# Mutating a minibinder against a Next to BRCA1 central domain-containing protein

Target, from a marine sediment metagenome: MFEAYVAGRAPVIGALGQAIVYPGETIAADVVWRNVGGAWFAPNFRLDIRESGPFVGWQEGPWVTSPGANPGDTATVTPYRQVPSDWAPNTTIDVKLMVEGIAGEVWIEHDIFITGELAGEVEIVSVTPYVER

Starting binder: SPENLTEEEKKKIGKKARKLAAELADLILNNGDEKEIKAVEKKLRRLAAKYGLLDDFYRAMKLIRKAKAAQQ

Computed backbone of the complex, before any changes:
Amino acid sequence: MFEAYVAGRAPVIGALGQAIVYPGETIAADVVWRNVGGAWFAPNFRLDIRESGPFVGWQEGPWVTSPGANPGDTATVTPYRQVPSDWAPNTTIDVKLMVEGIAGEVWIEHDIFITGELAGEVEIVSVTPYVER
Amino acid sequence: SPENLTEEEKKKIGKKARKLAAELADLILNNGDEKEIKAVEKKLRRLAAKYGLLDDFYRAMKLIRKAKAAQQ
Repeated sequence: MFEAYVAGRAPVIGALGQAIVYPGETIAADVVWRNVGGAWFAPNFRLDIRESGPFVGWQEGPWVTSPGANPGDTATVTPYRQVPSDWAPNTTIDVKLMVEGIAGEVWIEHDIFITGELAGEVEIVSVTPYVER
Repeated sequence: SPENLTEEEKKKIGKKARKLAAELADLILNNGDEKEIKAVEKKLRRLAAKYGLLDDFYRAMKLIRKAKAAQQ
């Protein structure tokens, strides 16, 4: 089980339901896996991203080595991929998870992030009116 | 070539697949000849199957049908 998110901050959800990520920020996923084999091992995981669309090439993240697990046990690993700083705003993003030694992706989601515009924006947190004598 | 493709080979395959997908979309959205639609769809599916891209093939078909429905 795992869920992808923008590292280091609370999610901000856009009007169409995608999580907003700014170019240069990092997408990460917390992966819980189980060793169903016969020996301890420490597999490598990779999170890949692309601009959404069929047959668009994937941009690979770095391989991240999980803590190892004995047969029957679980472990957690957090693969990640920085969103390129030069991606345009309003770019939707597909994400997939790769495990070294397994052909093809083990998980894929389409259109789960969208790039935001790198600009300042006001959010009013509170306003406290008062009357002064 | 199988799962050990070079980056250049992957780009070439992706470009070819996108070209076929665009041709298929154009035919479907413009009420093109049904035999031609089936031929292009088969060619795209076959390419996708050969290179482990069937997820993208089904995604492309979903998007094309969605766009066609939106023309109504």

All structures and binding effects here are computed predictions, not measurements.

## 1. Position 59

Problem: Is any binding benefit predicted from tyrosine in place of the binder's Arg59, in helix 3?

Solution: Yes, a predicted benefit. Both residues rest against target Pro54 and His110. Tyrosine gives up a salt bridge to target Asp111 but reaches Gly53, so the ring's fit seems worth more than the charge pair. This mutant becomes the parent, the design that mutations build on and are compared with.

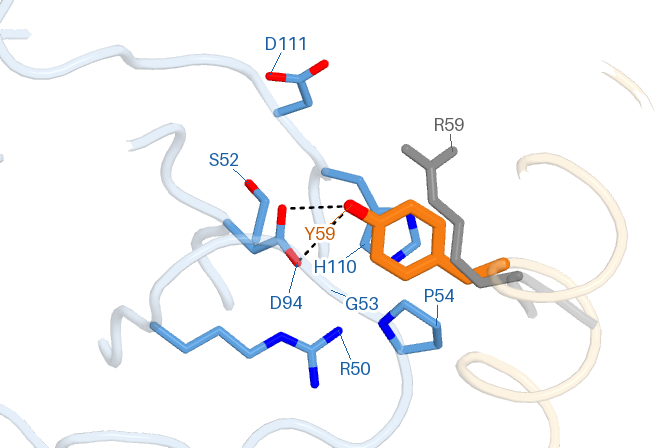
Tyrosine (orange) in place of Arg59 (gray), with target residues in blue, including Gly53, Pro54, His110 and Asp111. These views use one predicted model apiece and draw its polar contacts as dashes; a bond that most other predictions lack is treated as absent in the text.

## 2. Position 59

Problem: Would a mutant with histidine in place of Tyr59 be preferred over the parent?

Solution: No, the parent is predicted to bind better. Histidine keeps target Pro54 and His110 but loses Gly53, suggesting that the smaller ring covers this patch less well. Tyrosine stays.

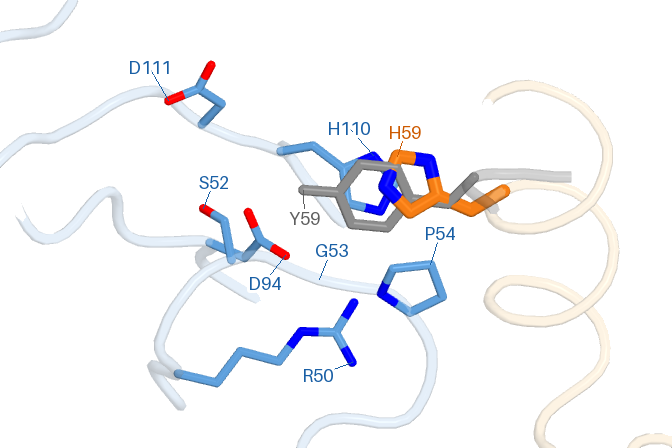
Histidine in place of Tyr59, near target Gly53, Pro54 and His110.

## 3. Position 52

Problem: Might glutamate in place of Gly52, in a binder loop, be expected to weaken binding?

Solution: No, predicted binding is similar. Neither residue makes lasting contact with the target, and glycine is kept.

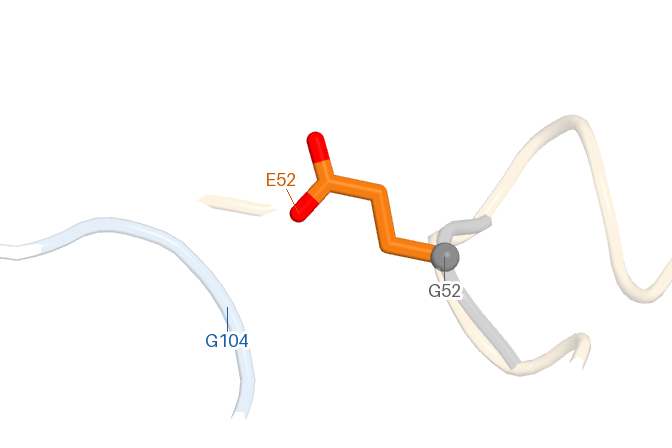
Glutamate in place of Gly52, with target Gly104.

## 4. Position 26

Problem: Is a mutant with serine in place of Asp26, in helix 1, a stronger or weaker binder?

Solution: Neither, it is predicted to be about on par. Both residues lie away from the target, so the lost charge probably matters little. Aspartate remains.

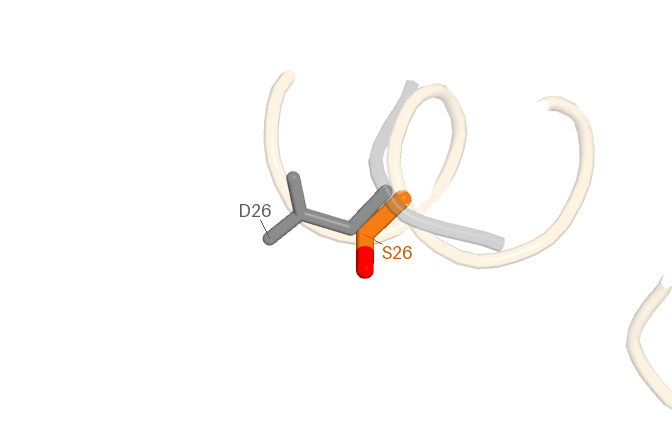
Serine in place of Asp26, with no target residue close enough to draw.

## 5. Positions 53 and 55

Problem: Hypothetically, would arginine in place of Leu53 and histidine in place of Asp55, both in helix 3, make binding worse or better?

Solution: Worse, by prediction. Arginine retains leucine's contact with target Phe55 and hydrogen-bonds to the Val56 backbone, but brings positive charge near target Arg50. Histidine still touches target Ile108 and removes a like charge near Glu105, but loses the hydrogen bond to His110. Binder Tyr51 also gains contact with target Phe55. The new repulsion or the lost bond could be responsible, and neither mutation is kept.

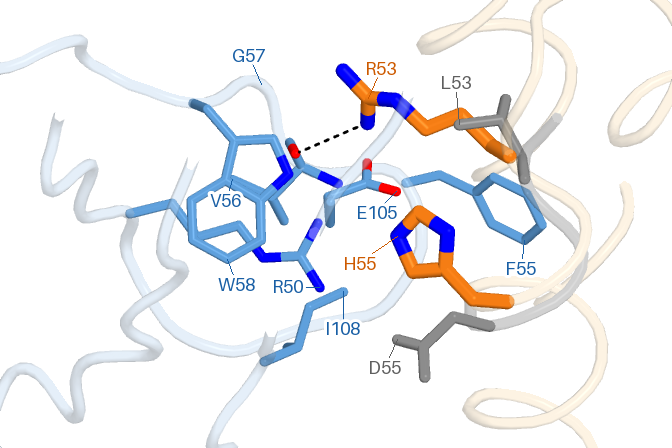
Arginine in place of Leu53 and histidine in place of Asp55, near target Arg50, Phe55, Glu105 and Ile108.

## 6. Position 13

Problem: Does valine in place of Ile13, in helix 1, sacrifice binding strength?

Solution: No, predicted strength is preserved. Neither side chain engages the target steadily, and the parent is unchanged.

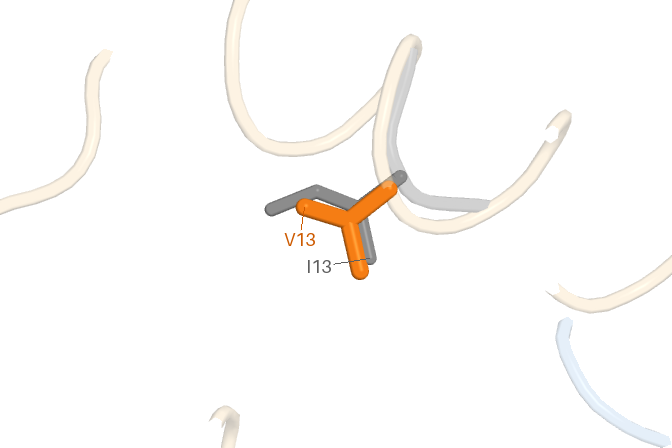
Valine in place of Ile13, with no target residue close enough to draw.

## 7. Position 59

Problem: Is there any binding benefit from tryptophan in place of Tyr59?

Solution: None, it is a predicted liability. Tryptophan keeps target Gly53, Pro54 and His110 and adds Ser52 and Asp94, so the contacts alone do not explain the loss. The bulkier ring may fit less comfortably. Tyrosine stays.

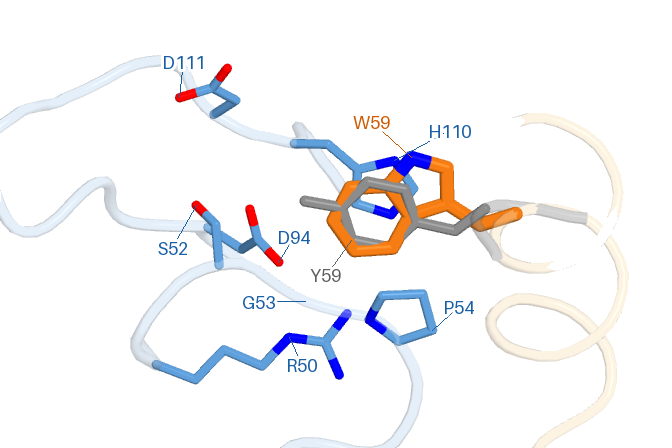
Tryptophan in place of Tyr59, near target Ser52, Gly53, Pro54, Asp94 and His110.

## 8. Positions 53 and 59

Problem: Would a mutant with methionine in place of Leu53 and arginine in place of Tyr59 be preferred?

Solution: No, the parent is predicted to bind far better. Methionine touches target Phe55 as leucine does. Arginine regains the salt bridge to target Asp111 and loses Gly53. Undoing the first mutation probably explains part of the drop, while methionine's share is not tested alone. Both are discarded.

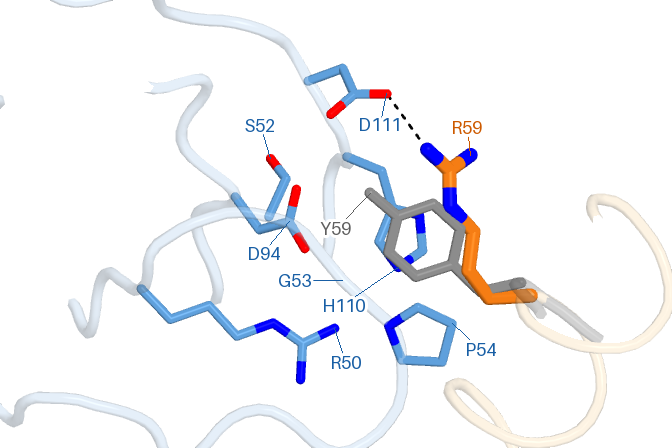
Arginine in place of Tyr59, near target Gly53, Pro54, His110 and Asp111.

## 9. Positions 48 and 56

Problem: Might tyrosine in place of Ala48 (helix 2) and glutamate in place of Asp56 (helix 3) impair binding?

Solution: Yes, much poorer binding is expected, and no reliable complex emerges. In the parent, Ala48 touches target Phe55, while Asp56 forms a salt bridge with target Arg50 and a hydrogen bond to the Phe55 backbone. Tyrosine may crowd the site, or the longer glutamate may misplace those bonds. Neither is kept.

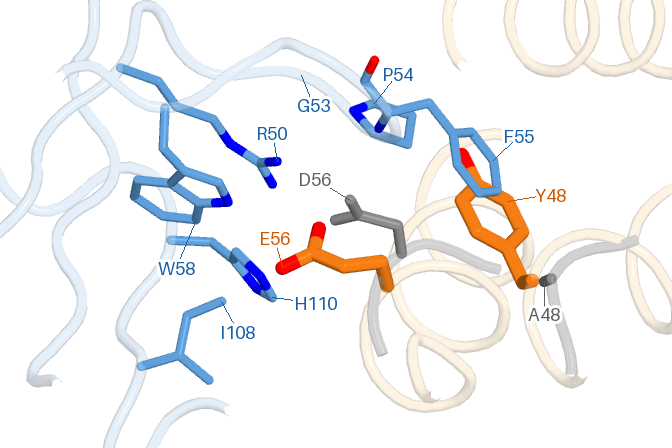
Tyrosine in place of Ala48 and glutamate in place of Asp56, overlaid on the parent's pose near target Arg50 and Phe55.

## 10. Position 17

Problem: Does aspartate in place of Ala17, in helix 1, give a stronger or weaker binder?

Solution: Much weaker, by prediction, with no dependable binding geometry. Alanine lies against target Phe55, where a larger, charged side chain would probably be crowded and cut off from water. Alanine stays.

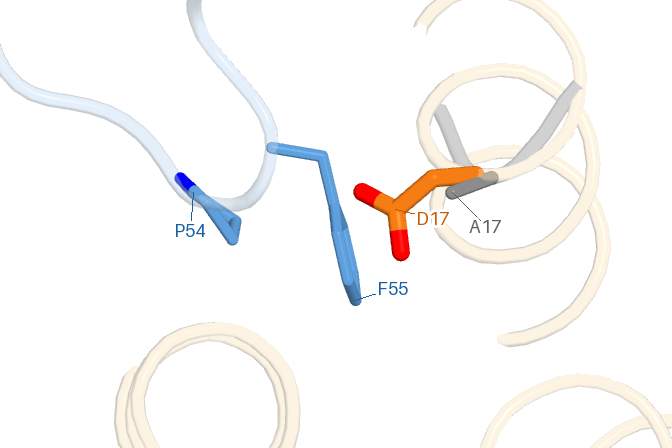
Aspartate in place of Ala17, overlaid on the parent's pose near target Pro54 and Phe55.

## 11. Positions 29 and 59

Problem: Would alanine in place of Leu29 (helix 1) and lysine in place of Tyr59 make binding worse or better?

Solution: Far worse in the prediction, which leaves the binder's placement uncertain. Lysine removes the ring that covers target Gly53, Pro54 and His110. Leu29 has no lasting target contact, but shortening it might loosen the binder's fold. The effects cannot be separated, and both mutations are dropped.

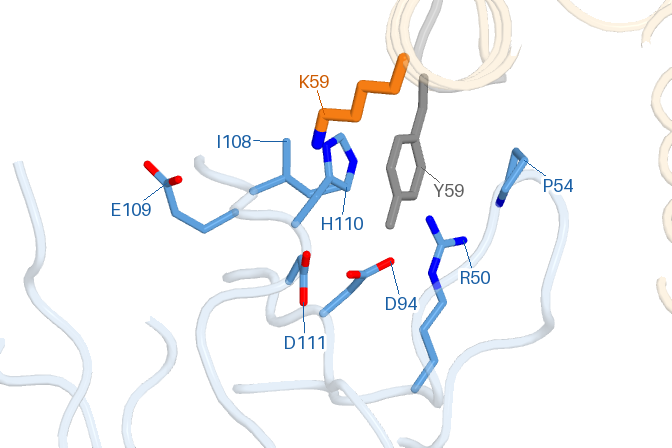
Lysine in place of Tyr59, overlaid on the parent's pose near target Pro54, His110 and Asp111.

## 12. Positions 56 and 57

Problem: Do asparagine in place of Asp56 and leucine in place of Phe57, both in helix 3, sacrifice binding strength?

Solution: Yes, much predicted strength is lost, and the arrangement of the complex is doubtful. Neutral asparagine cannot form a salt bridge with target Arg50. Binder Phe57 only grazes target Phe55 but may support the fold. Either mutation could be responsible, and the parent stands.

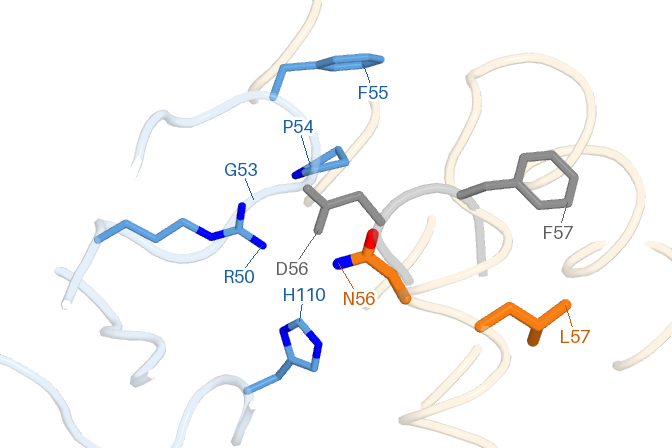
Asparagine in place of Asp56 and leucine in place of Phe57, near target Arg50, Pro54 and Phe55.

## 13. Positions 18 and 21

Problem: Is there any benefit from histidine in place of Arg18 and leucine in place of Ala21, both in helix 1?

Solution: Neither benefit nor harm is predicted. Histidine still touches target Phe55, but hydrogen-bonds to the backbone of Pro54 instead of Phe55. Leucine settles against both, where alanine only brushes Phe55. Gains and losses may cancel, and the pair is not adopted.

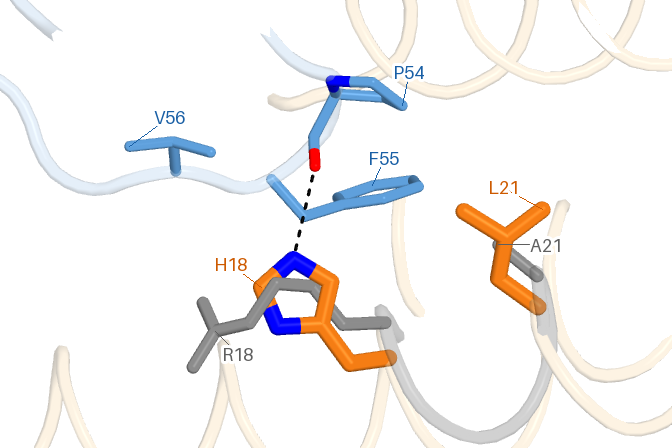
Histidine in place of Arg18 and leucine in place of Ala21, near target Pro54 and Phe55.

## 14. Position 59

Problem: Would isoleucine in place of Tyr59 be preferred for engaging the target?

Solution: No, the parent is predicted to bind far better. Isoleucine keeps target Pro54 and His110 but misses Gly53, and binder Asp55 loses touch with target Ile108. A short, branched side chain seems a poor substitute for the flat ring, so tyrosine stays.

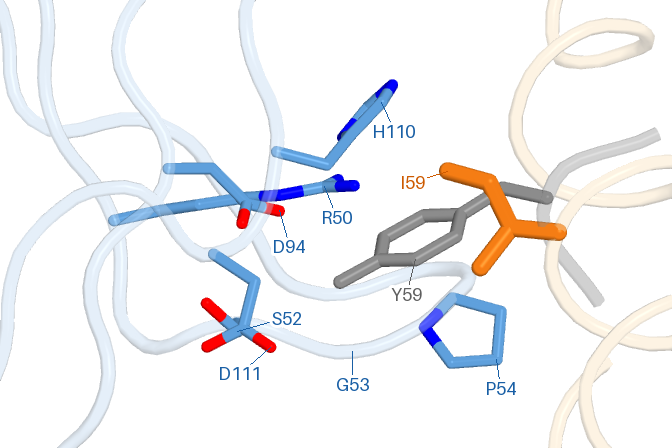
Isoleucine in place of Tyr59, near target Gly53, Pro54 and His110.

## 15. Positions 11 and 14

Problem: Might glutamate in place of Lys11 and arginine in place of Gly14, both in helix 1, impair binding?

Solution: No, better binding is expected. Glycine hardly reaches target Phe55, whereas arginine's long side chain lies along Phe55, Val56 and Gly57. Position 11 makes no lasting target contact either way. Wider coverage of the target loop is a plausible cause, though neither mutation is tested alone. This mutant becomes the parent.

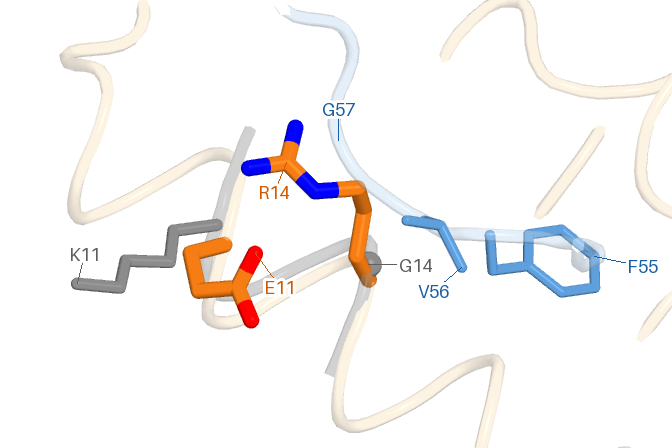
Glutamate in place of Lys11 and arginine in place of Gly14, with target Phe55, Val56 and Gly57.

## 16. Positions 57 and 60

Problem: Do tyrosine in place of Phe57 and threonine in place of Ala60, both in helix 3, give a stronger or weaker binder?

Solution: Neither, predicted binding about matches the parent's. Position 57 still skims target Phe55, and position 60 still meets target Pro54. The added hydroxyls seem tolerated, but the mutations are not kept.

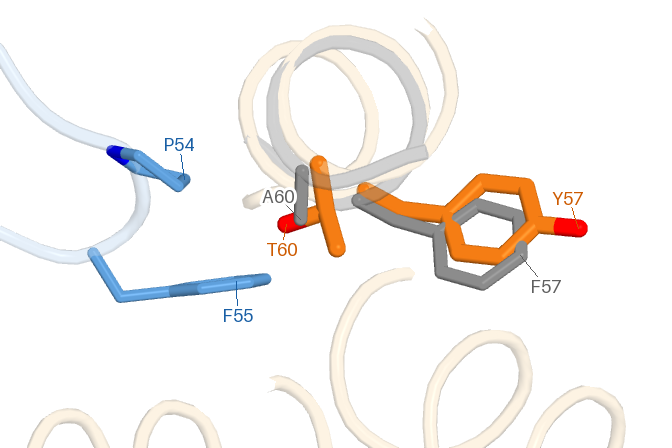
Tyrosine in place of Phe57 and threonine in place of Ala60, near target Pro54 and Phe55.

## 17. Position 55

Problem: Hypothetically, would asparagine in place of the binder's Asp55 make binding worse or better?

Solution: Neither, according to the prediction. Asparagine preserves the contact with target Ile108 and the hydrogen bond to His110. It also removes the like charge near target Glu105, which apparently costs little. Aspartate remains.

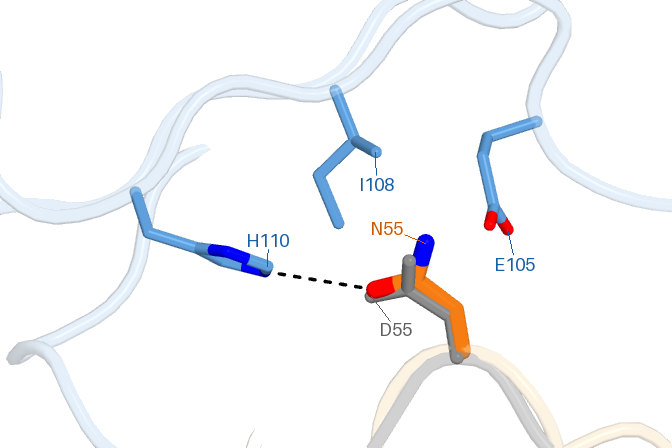
Asparagine in place of Asp55, near target Glu105, Ile108 and His110.

## 18. Positions 17 and 44

Problem: Do threonine in place of Ala17 and tyrosine in place of Leu44 (helix 2) sacrifice binding strength?

Solution: Yes, predicted strength falls sharply, and the binder cannot be placed reliably. Both original residues press against target Phe55. Either larger, more polar replacement might spoil that pocket, and neither is kept.

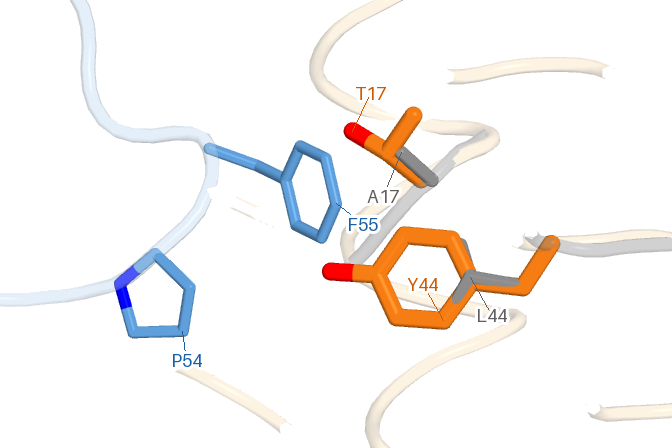
Threonine in place of Ala17 and tyrosine in place of Leu44, overlaid on the parent's pose near target Pro54 and Phe55.

## What this target wants from a binder

The best design comes from mutant 15 and carries Glu11, Arg14 and Tyr59. It is predicted to bind far better than the start, with a confidently modelled interface.

Final binder: SPENLTEEEKEKIRKKARKLAAELADLILNNGDEKEIKAVEKKLRRLAAKYGLLDDFYYAMKLIRKAKAAQQ

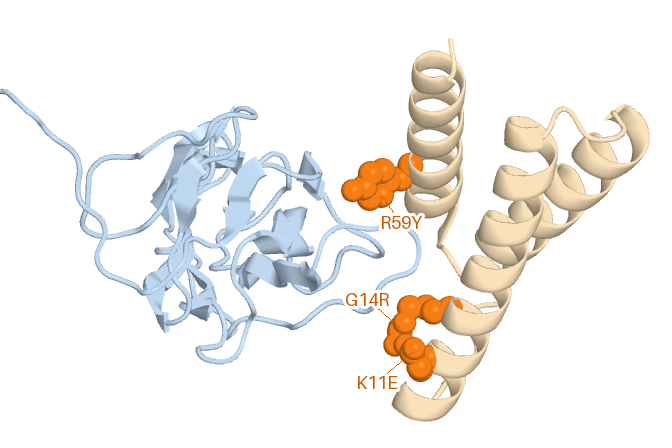
The final complex, with the target pale blue, the binder pale orange and side chains that differ from the start as orange spheres.

The predictions favor enclosing the target's Pro54–Phe55 loop. Binder Ala17, Leu44, Ala48 and Leu53 form a nonpolar pocket for Phe55, while Ala60 and Leu63 meet Pro54. Binder Arg18 hydrogen-bonds to the loop's backbone, and Arg14, introduced together with Glu11, extends the coverage.

On the target's neighboring strands, the predictions favor binder Asp56 paired with Arg50, and aspartate or asparagine at binder position 55 bonding to His110. Position 59 does best with tyrosine, which in the final model covers target Gly53, Pro54 and His110 and hydrogen-bonds to Asp94.

The predictions argue against aspartate at position 17 and against smaller, bulkier or positively charged replacements for Tyr59. On evidence from paired mutations only, they also discourage enlarging the pocket residues or altering Asp56.